# Mutations in an antibody Fv against a HicA family toxin

The target is a type II toxin-antitoxin system HicA family toxin from Nocardiopsis.

Target sequence: MAPLSHYPAVTGDRLIRALGKVGFVARPKRGKGGHVVLLHPDGRQAVVPVHGGRDLKRTTVRAIVEGLGMGPEELKKLL

Starting Fv, with VH and VL each numbered sequentially: VH: QVQLVQSGAEVKKPGSSVKVSCKASGYTLTNSVVHWVRQAPGQGLEWIGYIMIFQGLTEYNQKFKDKATITADESTNTAYMELSSLRSEDTAVYYCARLGKNNYYWGQGTLVTVSS VL: DIQMTQSPSTLSASVGDRVTITCSASSSVISVHWYQQKPGKAPKLLIYTTSRRQSGVPARFSGSGSGTEFTLTISSLQPDDFATYYCHQVTVNGSTFGQGTKVEVK

Folding the sequences together gives this model.
């Protein structure tokens, strides 16, 4: 797991758009949930919290990104 | 226990159609992607297409775009692939598969034999 | 359309050998997946997202690579490992398998 300091501060919406660039497709939102579920055609899934314009905790960003088999350099290229 | 169970083998005449079913148990297909893959006798794996069921998104190998139709029925937890205008070259084992880090489930395969 | 070319197509090996299979993509891909298939059976996922071992897959299987070049390595071939291996890439626009590599007894 890469050091936490290597992960940028990003909002949930920015992370979702970044993941969209590599093939993650969001589910349509249902109700007033504070998170978005994304699915890749290879079966990987992510759940991204959205707190309006506030950045996600870096621990959350790292957990999501590394859970998808990616690292901070790959994420930075997509932002 | 997660399983994908496909419909049984079929023998079809050229020019006819076949619809192969893929029923999931132990898992809800709605939140997943289902791929269809074929393998002719003695040959490699050939991707046909996928469906992301909840997103309502399908994609096809260009080779199969006018031959295959992939659908799903969420109420029965079943995906389908229909092949039209069958030719002898379509003789193959057809697989459905759900891909994922913890879930590498392939159906058992459905042999479709096309002969006159 | 991204083409996936495996090398070699056939490999003769003995139990205990280190086996390396290469997969080349016609253009850059984010990651590949590796499958094992034995005659008469459905394929079995070994490695996903280039280097992550699927649950229940022995540690002797490993994957690596980036861009257009990817490898599957079996560090010490076992009798159960004689099979055909496929690499696989998946995007929203489609998916491609390599042509397969048959690993057979020497």
């Amino acid at each position: 797991m890469a050091p936490l300091s290597h992960y940028p501060a990003v909002t949930g919406d920015r992370l979702i758009r970044a993941l969209g660039k590599v093939g993650f497709v969001a589910r349509p939102k249902r109700g007033k949930g504070g998170h978005v579920v994304l699915l890749h055609p290879d079966g990987r899934q992510a759940v991204v919290p959205v707190h309006g314009g506030r950045d996600l905790k870096r621990t959350t960003v790292r957990a999501i990104v590394e859970g998808l088999g990616m690292g901070p350099e790959e994420l930075k290229k997509l932002l | 226990q997660v399983q994908l169970v496909q419909s049984g083998a079929e023998v079809k005449k050229p020019g006819s159609s076949v619809k192969v079913s893929c029923k999931a148990s132990g898992y809800t297909l709605t939140n997943s992607v289902v791929h269809w893959v074929r393998q002719a006798p003695g040959q490699g794996l050939e991707w046909i297409g996928y469906i992301m069921i909840f997103q309502g998104l399908t994609e096809y190998n260009q080779k199969f775009k006018d031959k295959a139709t992939i659908t799903a029925d969420e109420s029965t937890n079943t995906a389908y692939m229909e092949l039209s205008s069958l030719r002898s070259e379509d003789t193959a084992v057809y697989y459905c598969a759900r891909l994922g880090k913890n879930n590498y489930y392939w159906g058992q395969g459905t042999l479709v034999t096309v002969s006159s | 359309d991204i083409q996936m070319t495996q090398s070699p197509s056939t490999l003769s090996a003995s139990v205990g050998d280190r086996v390396t299979i290469t997969c080349s993509a016609s253009s850059s891909v984010i990651s590949v997946h590796w499958y094992q298939q034995k005659p008469g059976k459905a394929p079995k996922l070994l490695i996903y997202t280039t280097s992550r071992r699927q649950s229940g897959v022995p540690a002797r299987f490993s994957g690596s690579g980036s861009g257009t070049e990817f490898t599957l390595t079996i560090s010490s071939l076992q009798p159960d490992d004689f099979a055909t291996y496929y690499c696989h890439q998946v995007t929203v626009n489609g998916s491609t398998f390599g042509q397969g590599t048959k690993v057979e007894v020497k």

All structures and effects on binding described here come from computation, not from experiment.

## VL V92L

VL V92, in CDR-L3, rests against G23 in a loop of the target. With leucine in its place, predicted binding is improved, and this variant becomes the parent. VL L92 keeps the contact with target G23 and also reaches P41. Glycine leaves the backbone exposed and proline offers a nonpolar ring, so the longer aliphatic side chain probably covers more of a surface that suits it.

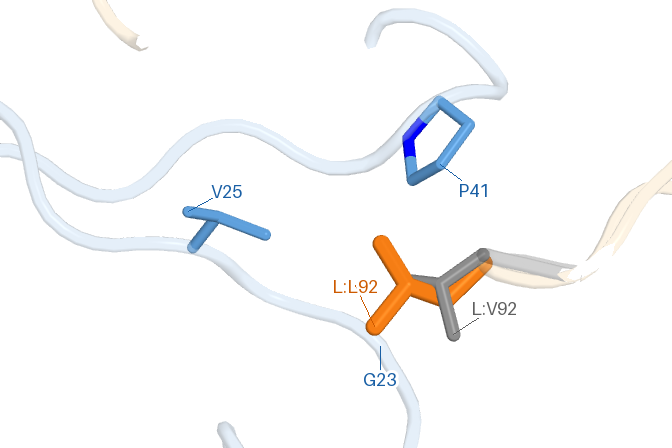
VL V92L beside target G23, V25 and P41, with the old side chain in gray, the new one in orange and target residues in blue. These views use one predicted model apiece and draw its polar contacts as dashes; a bond that most other predictions lack is treated as absent in the text.

## VH N31D/L99F

VH N31, in CDR-H1, only grazes target R27, L39 and Q45 in the parent, while VH L99, in CDR-H3, lies against target D42. The double mutant is predicted to bind more tightly, and both mutations are carried forward.

The contacts change little: VH D31 brushes the same residues, and VH F99 still meets target D42. A carboxylate may suit the positive charge of target R27, and a phenyl ring may cover D42 more fully, but neither mutation is tested alone.

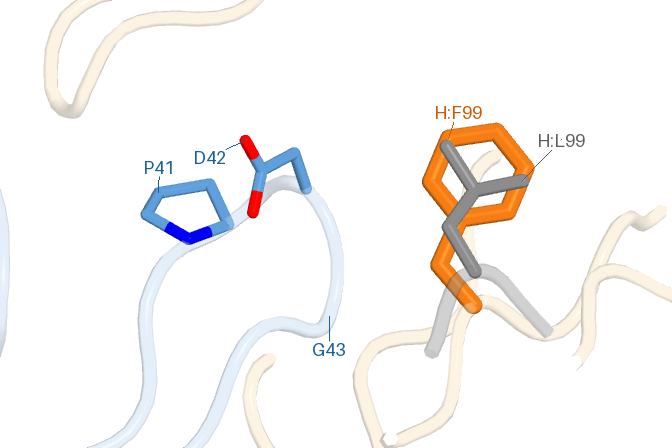
VH L99F with target P41, D42 and G43.

## VH T28N

VH T28 belongs to CDR-H1 but makes no persistent contact with the target. Asparagine leaves predicted binding essentially unchanged, and the parent is retained. VH N28 also stays clear of the target, so exchanging one small polar side chain for another probably matters little here.

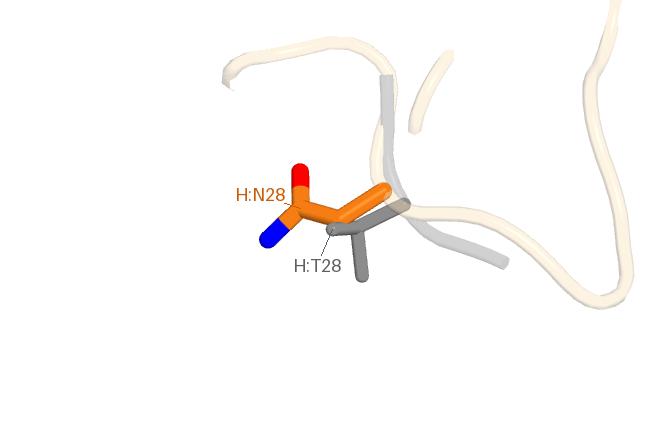
VH T28N, with no target residue near enough to be drawn.

## VL L92Y

In the model of the current parent, VL L92 leans on target V25. Its mutation to tyrosine is computed to be unfavorable, so leucine stays. VL Y92 contacts target G23 instead of V25, and VH Q55 loses its contact with target L39. The long, rigid phenol may fit this loop poorly enough to disturb packing elsewhere in the interface.

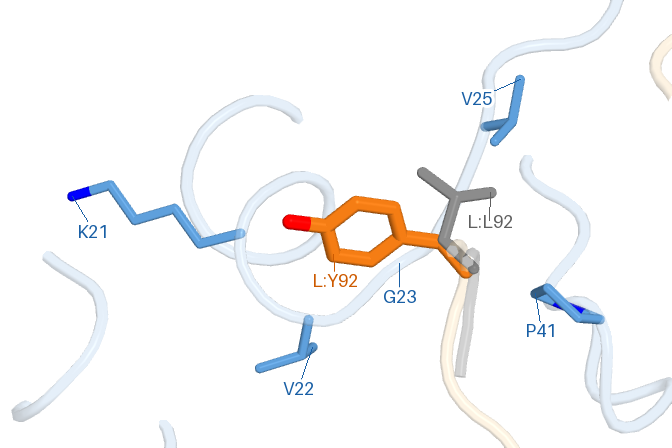
VL L92Y with target K21, V22, G23, V25 and P41.

## VH S32L and VL V90N

VH S32, in CDR-H1, has only a glancing contact with target L39. VL V90, in CDR-L3, sits against target P41 and D42. Predicted binding is sharply reduced when the two are replaced together, and the variant is discarded.

The complex can no longer be modelled reliably, so no new contacts can be assigned. A polar amide at VL 90 might be costly to bury against the target's proline, although leucine at VH 32 could also be responsible.

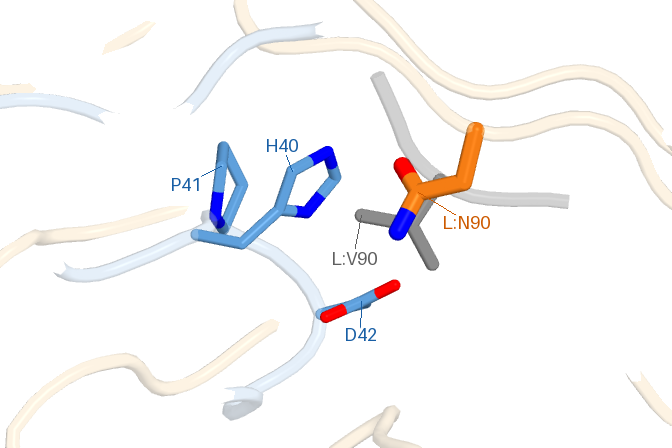
VL V90N with target H40, P41 and D42.

## VL L92F

Phenylalanine replaces VL L92, the CDR-L3 residue that adjoins target V25. This variant is predicted to bind more weakly than the parent and is set aside. VL F92 touches both G23 and V25 of the target, so lost contacts do not explain the result. Since tyrosine also fares worse than leucine, the difficulty is more plausibly the shape of the ring than the tyrosine hydroxyl.

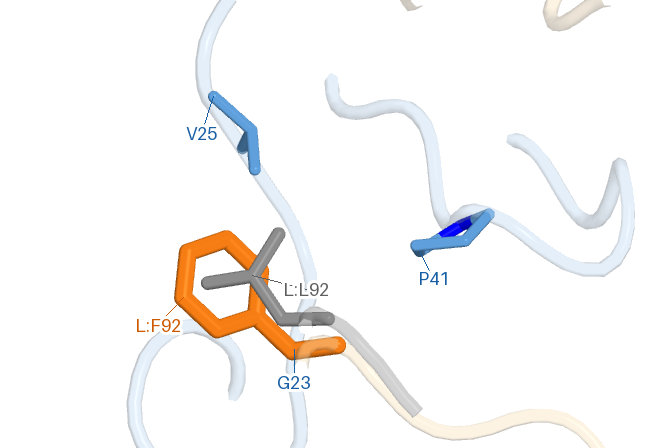
VL L92F with target G23, V25 and P41.

## VL T49D/R52S

Both positions lie in CDR-L2. VL T49 skims target R44, L68 and G69, and VL R52 donates a hydrogen bond to the backbone of E66 in a target helix. The combination is predicted to be damaging, and neither mutation is kept.

VL D49 places its negative charge near target D42, while VL S52 makes no lasting contact. A backbone-to-backbone hydrogen bond between VH K101 and target G43 also disappears. Charge repulsion and the loss of the long arginine donor are both reasonable causes, and this variant cannot separate them.

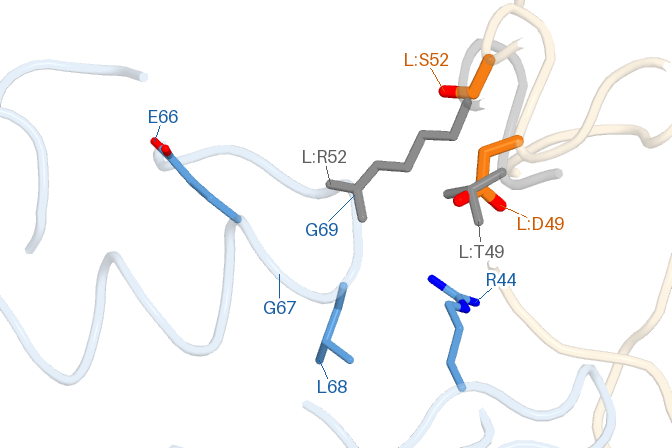
VL T49D/R52S with target R44, E66, G67, L68 and G69.

## VH D31M and VL L92Q

VH D31 lies in loose contact with target R27, L39 and Q45, and VL L92 meets target V25. Together, methionine and glutamine are computed to be strongly unfavorable, so the parent stands.

VH M31 forms a hydrogen bond to target Q45 through its backbone, and VL Q92 contacts target G23 instead of V25. The pair removes a negative charge near an arginine and puts a polar group beside a nonpolar patch. Either cost could outweigh the new hydrogen bond.

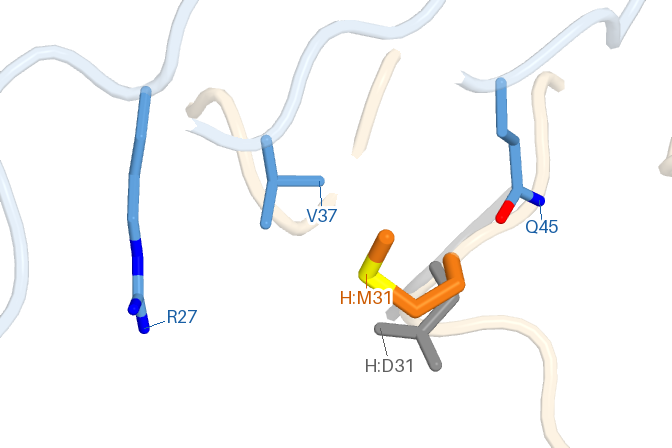
VH D31M with target R27, V37 and Q45.

## VL T49F

VL T49, which lightly touches target R44, L68 and G69, is now mutated on its own. Phenylalanine is predicted to be tolerated, with no clear gain, and threonine is retained. VL F49 lies against target R44 and G69, but VL H33 no longer packs against target D42. The site apparently has room for a ring, with the added contact perhaps offset by the one lost nearby.

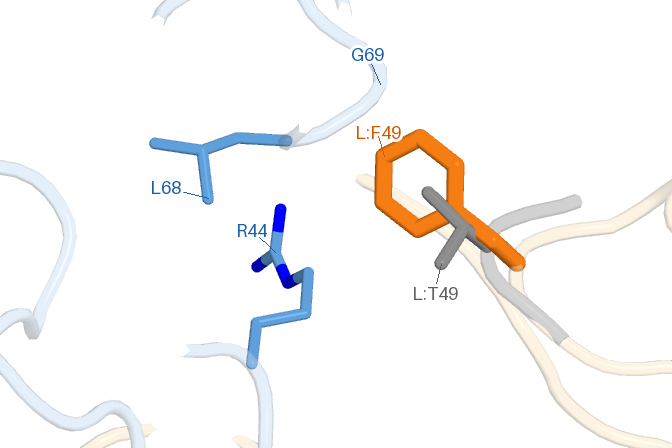
VL T49F with target R44, L68 and G69.

## VL L92M

Methionine, an unbranched nonpolar residue, takes the place of VL L92 next to target V25. Predicted binding is reduced, and the parent keeps its leucine.

VL M92 contacts target G23 instead. VH Q55 gains a hydrogen bond to the backbone of target A26 but gives up its contact with L39. Hydrophobicity alone thus seems insufficient at VL 92. Leucine may offer the best compromise, reaching farther than valine while being more compact than the aromatics and less flexible than methionine.

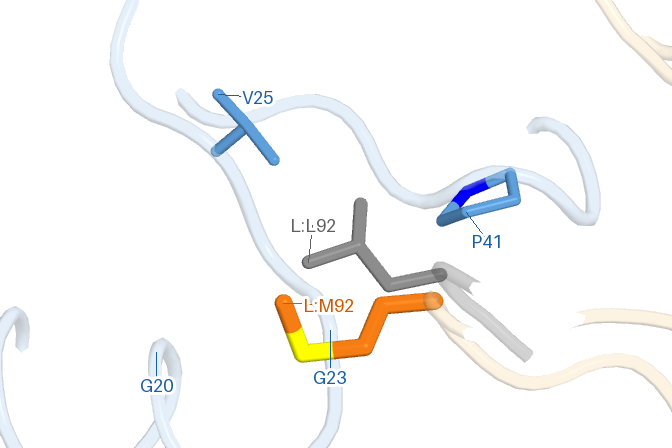
VL L92M with target G20, G23, V25 and P41.

## VH G100N/K101P

In CDR-H3, VH G100 just reaches target G43, and the backbone of VH K101 is hydrogen-bonded to the backbone of that same glycine. The double mutant is predicted to bind more weakly and is not carried forward.

VH N100 rests on target G43 and hydrogen-bonds to its backbone, while VH P101 contacts target R44. The original backbone pairing is gone, however. Proline has no amide hydrogen to donate, and both mutations restrict the loop's conformations, which may cost more than the new contacts return.

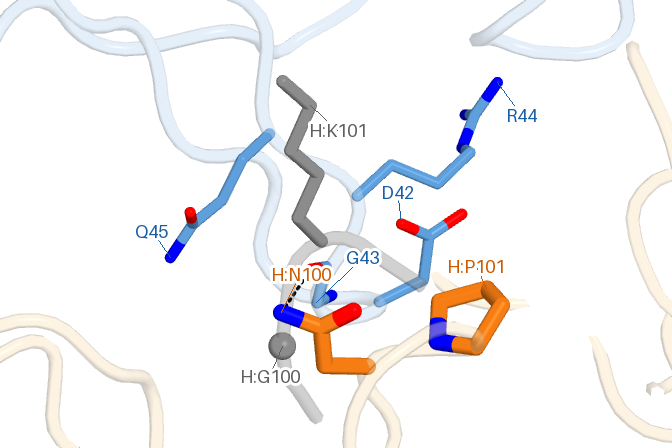
VH G100N/K101P with target D42, G43, R44 and Q45, the old binder superimposed on the new pose.

## VL S31L

VL S31, in CDR-L1, has no consistent contact with the target. Leucine here is predicted to be advantageous, and the variant becomes the new parent. VL L31 reaches R44 on a target strand, and VL V90 gains a contact with target H40. An arginine has a nonpolar stem beneath its charged tip, and leucine probably covers part of this surface that serine is too short to reach.

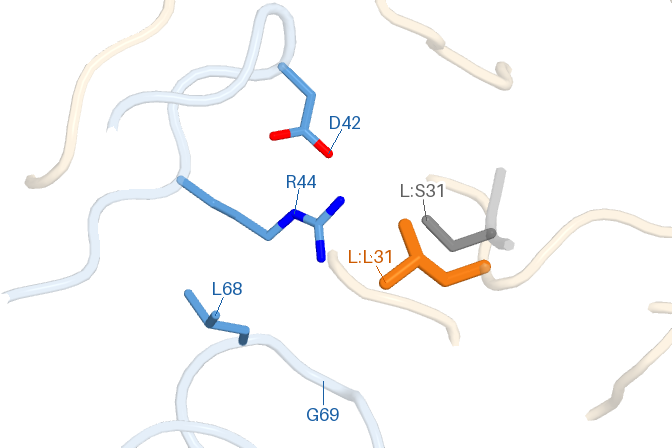
VL S31L with target D42, R44, L68 and G69.

## VH K101Y and VL L31Y

In this parent, VH K101 lies along target Q45 and VL L31 along target R44. Introducing tyrosine at both positions is computed to be unfavorable, and the parent is kept.

VH Y101 has no stable contact. VL Y31 touches target R44 and G69 and hydrogen-bonds to the backbone of L68 and G69. Elsewhere, VH H35 gains contact with target P41 and VH F54 with target A26 and L39, while VH M52 leaves target H40. VL H33 loses its hydrogen bond to target D42, and VH Y104 loses its bond to that residue's backbone. Weaker anchoring of D42 may outweigh the gains, though neither tyrosine can be singled out.

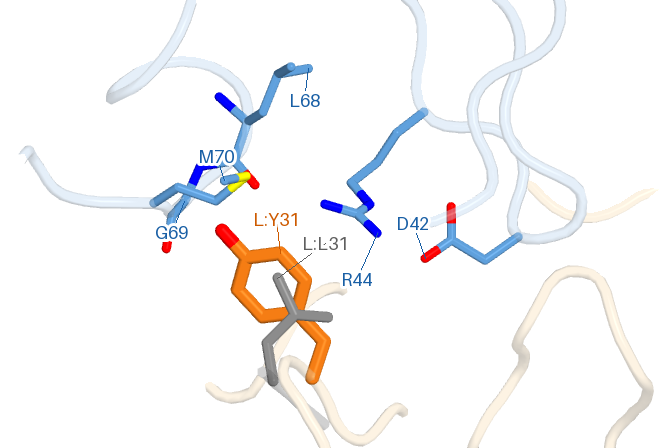
VL L31Y with target D42, R44, L68, G69 and M70.

## VH T28N with VL L31 present

VH T28 remains out of contact in the parent that carries VL L31. Asparagine again makes no appreciable difference to predicted binding and is not adopted. VH N28 finds no partner on the target, consistent with a position outside the interface.

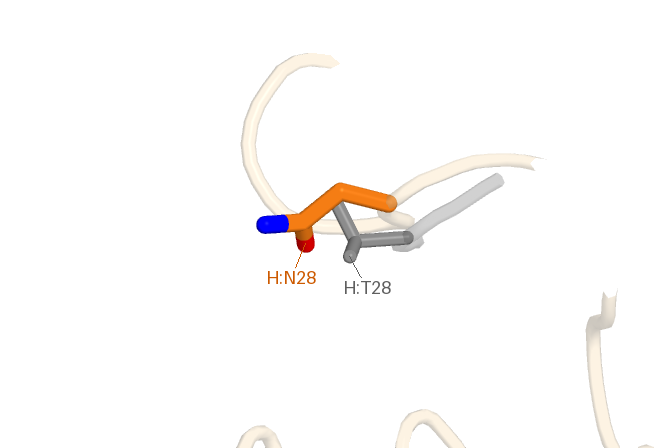
VH T28N, with no target residue within drawing range.

## VH T30S

VH T30 is another CDR-H1 residue without a regular partner on the target. Serine is computed to be neutral, so threonine stays. VH S30 makes no sustained contact either, and the deleted methyl group probably contributes little to recognition.

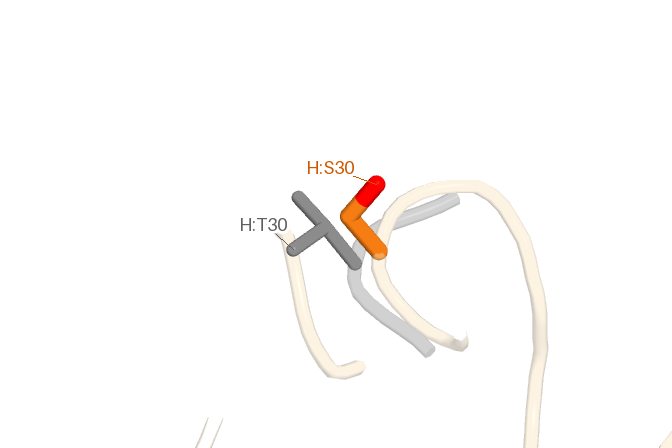
VH T30S, with no target residue close enough to show.

## VH S32Y/Y104D

VH S32 grazes target L39, and VH Y104, in CDR-H3, hydrogen-bonds to the backbone of target D42. With both mutated, predicted binding is improved, and this variant takes over as the parent.

VH Y32 only brushes target R27, L39 and Q45, and VH D104 has no persistent contact. VH H35 gains packing against target P41, and VH F54 against target V25 and L39. Meanwhile, VH M52 withdraws from target L39 and H40, and VH D31 loses a salt bridge with target R27. The mutated residues' own contacts do not explain the gain. It may come from a resettling of the VH loops, and it belongs to the pair.

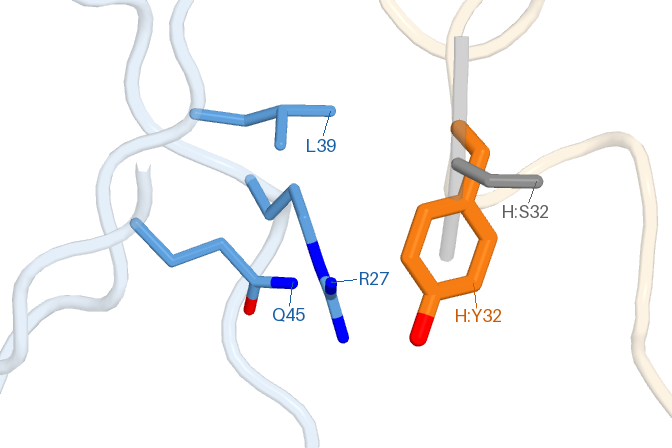
VH S32Y with target R27, L39 and Q45.

## VH L29I/Q55S

VH L29, in CDR-H1, does not engage the target, whereas VH Q55, in CDR-H2, rests on target V25. Predicted binding is about unchanged by the two mutations, and neither is retained. VH I29 remains out of contact, VH S55 keeps only a faint contact with target V25, and VH F54 picks up target A26. The neighboring ring may compensate for the shorter side chain.

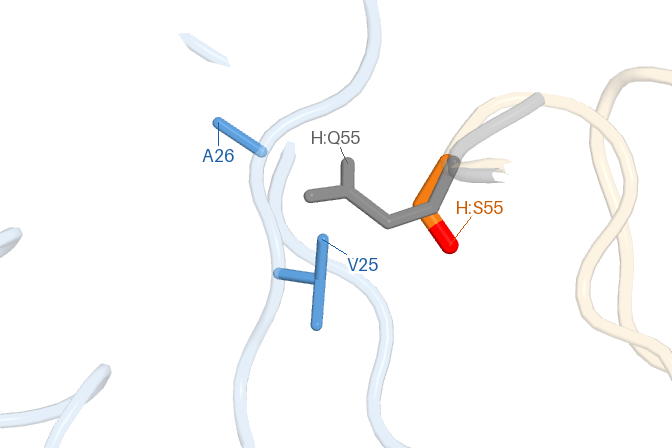
VH Q55S with target V25 and A26.

## The resulting Fv

The best design overall carries VH N31D/S32Y/L99F/Y104D and VL S31L/V92L. It is predicted to bind much more tightly than the starting Fv, and its interface is modelled with confidence.

Final sequence: VH: QVQLVQSGAEVKKPGSSVKVSCKASGYTLTDYVVHWVRQAPGQGLEWIGYIMIFQGLTEYNQKFKDKATITADESTNTAYMELSSLRSEDTAVYYCARFGKNNDYWGQGTLVTVSS VL: DIQMTQSPSTLSASVGDRVTITCSASSSVILVHWYQQKPGKAPKLLIYTTSRRQSGVPARFSGSGSGTEFTLTISSLQPDDFATYYCHQVTLNGSTFGQGTKVEVK

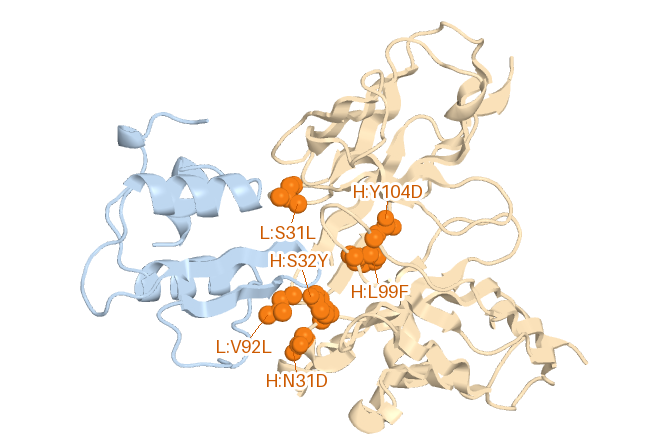
The final complex, with the target in pale blue, the binder in pale orange and the side chains that differ from the start as orange spheres.

## What the target asks of a binder

The predictions favor a binder that closely surrounds target P41 and D42. VH V33, H35, Y50 and M52 and VL V90 and L92 enclose the proline with largely nonpolar or aromatic surfaces, and VH H35 hydrogen-bonds to its backbone. Target D42 is flanked by VH F99 and VL V90 and takes a hydrogen bond from VL H33.

Around this center, nonpolar side chains of suitable shape are preferred. VH F54 covers target V25, R27, P28 and L39, and VL I30 meets target V22. The clearest individual gains come from leucine at VL 92, beside target G23 and P41, and at VL 31, against target R44 and G69. At the edges, the models pair the acidic VH D31 with target R27 and R30, forming a salt bridge to the latter, and use the long donor VL R52 to reach the backbone of target E66 and G67. VH Y32 and D104 are favored as a pair, while conservative changes at VH 28 and 30 offer nothing.

The predictions argue against aromatic residues or methionine at VL 92. With less certainty, because these mutations come only in pairs, they also discourage a polar amide at VL 90 or 92, an acid at VL 49 near target D42, removal of the charge at VH 31 or VL 52, and proline or tyrosine at VH 101.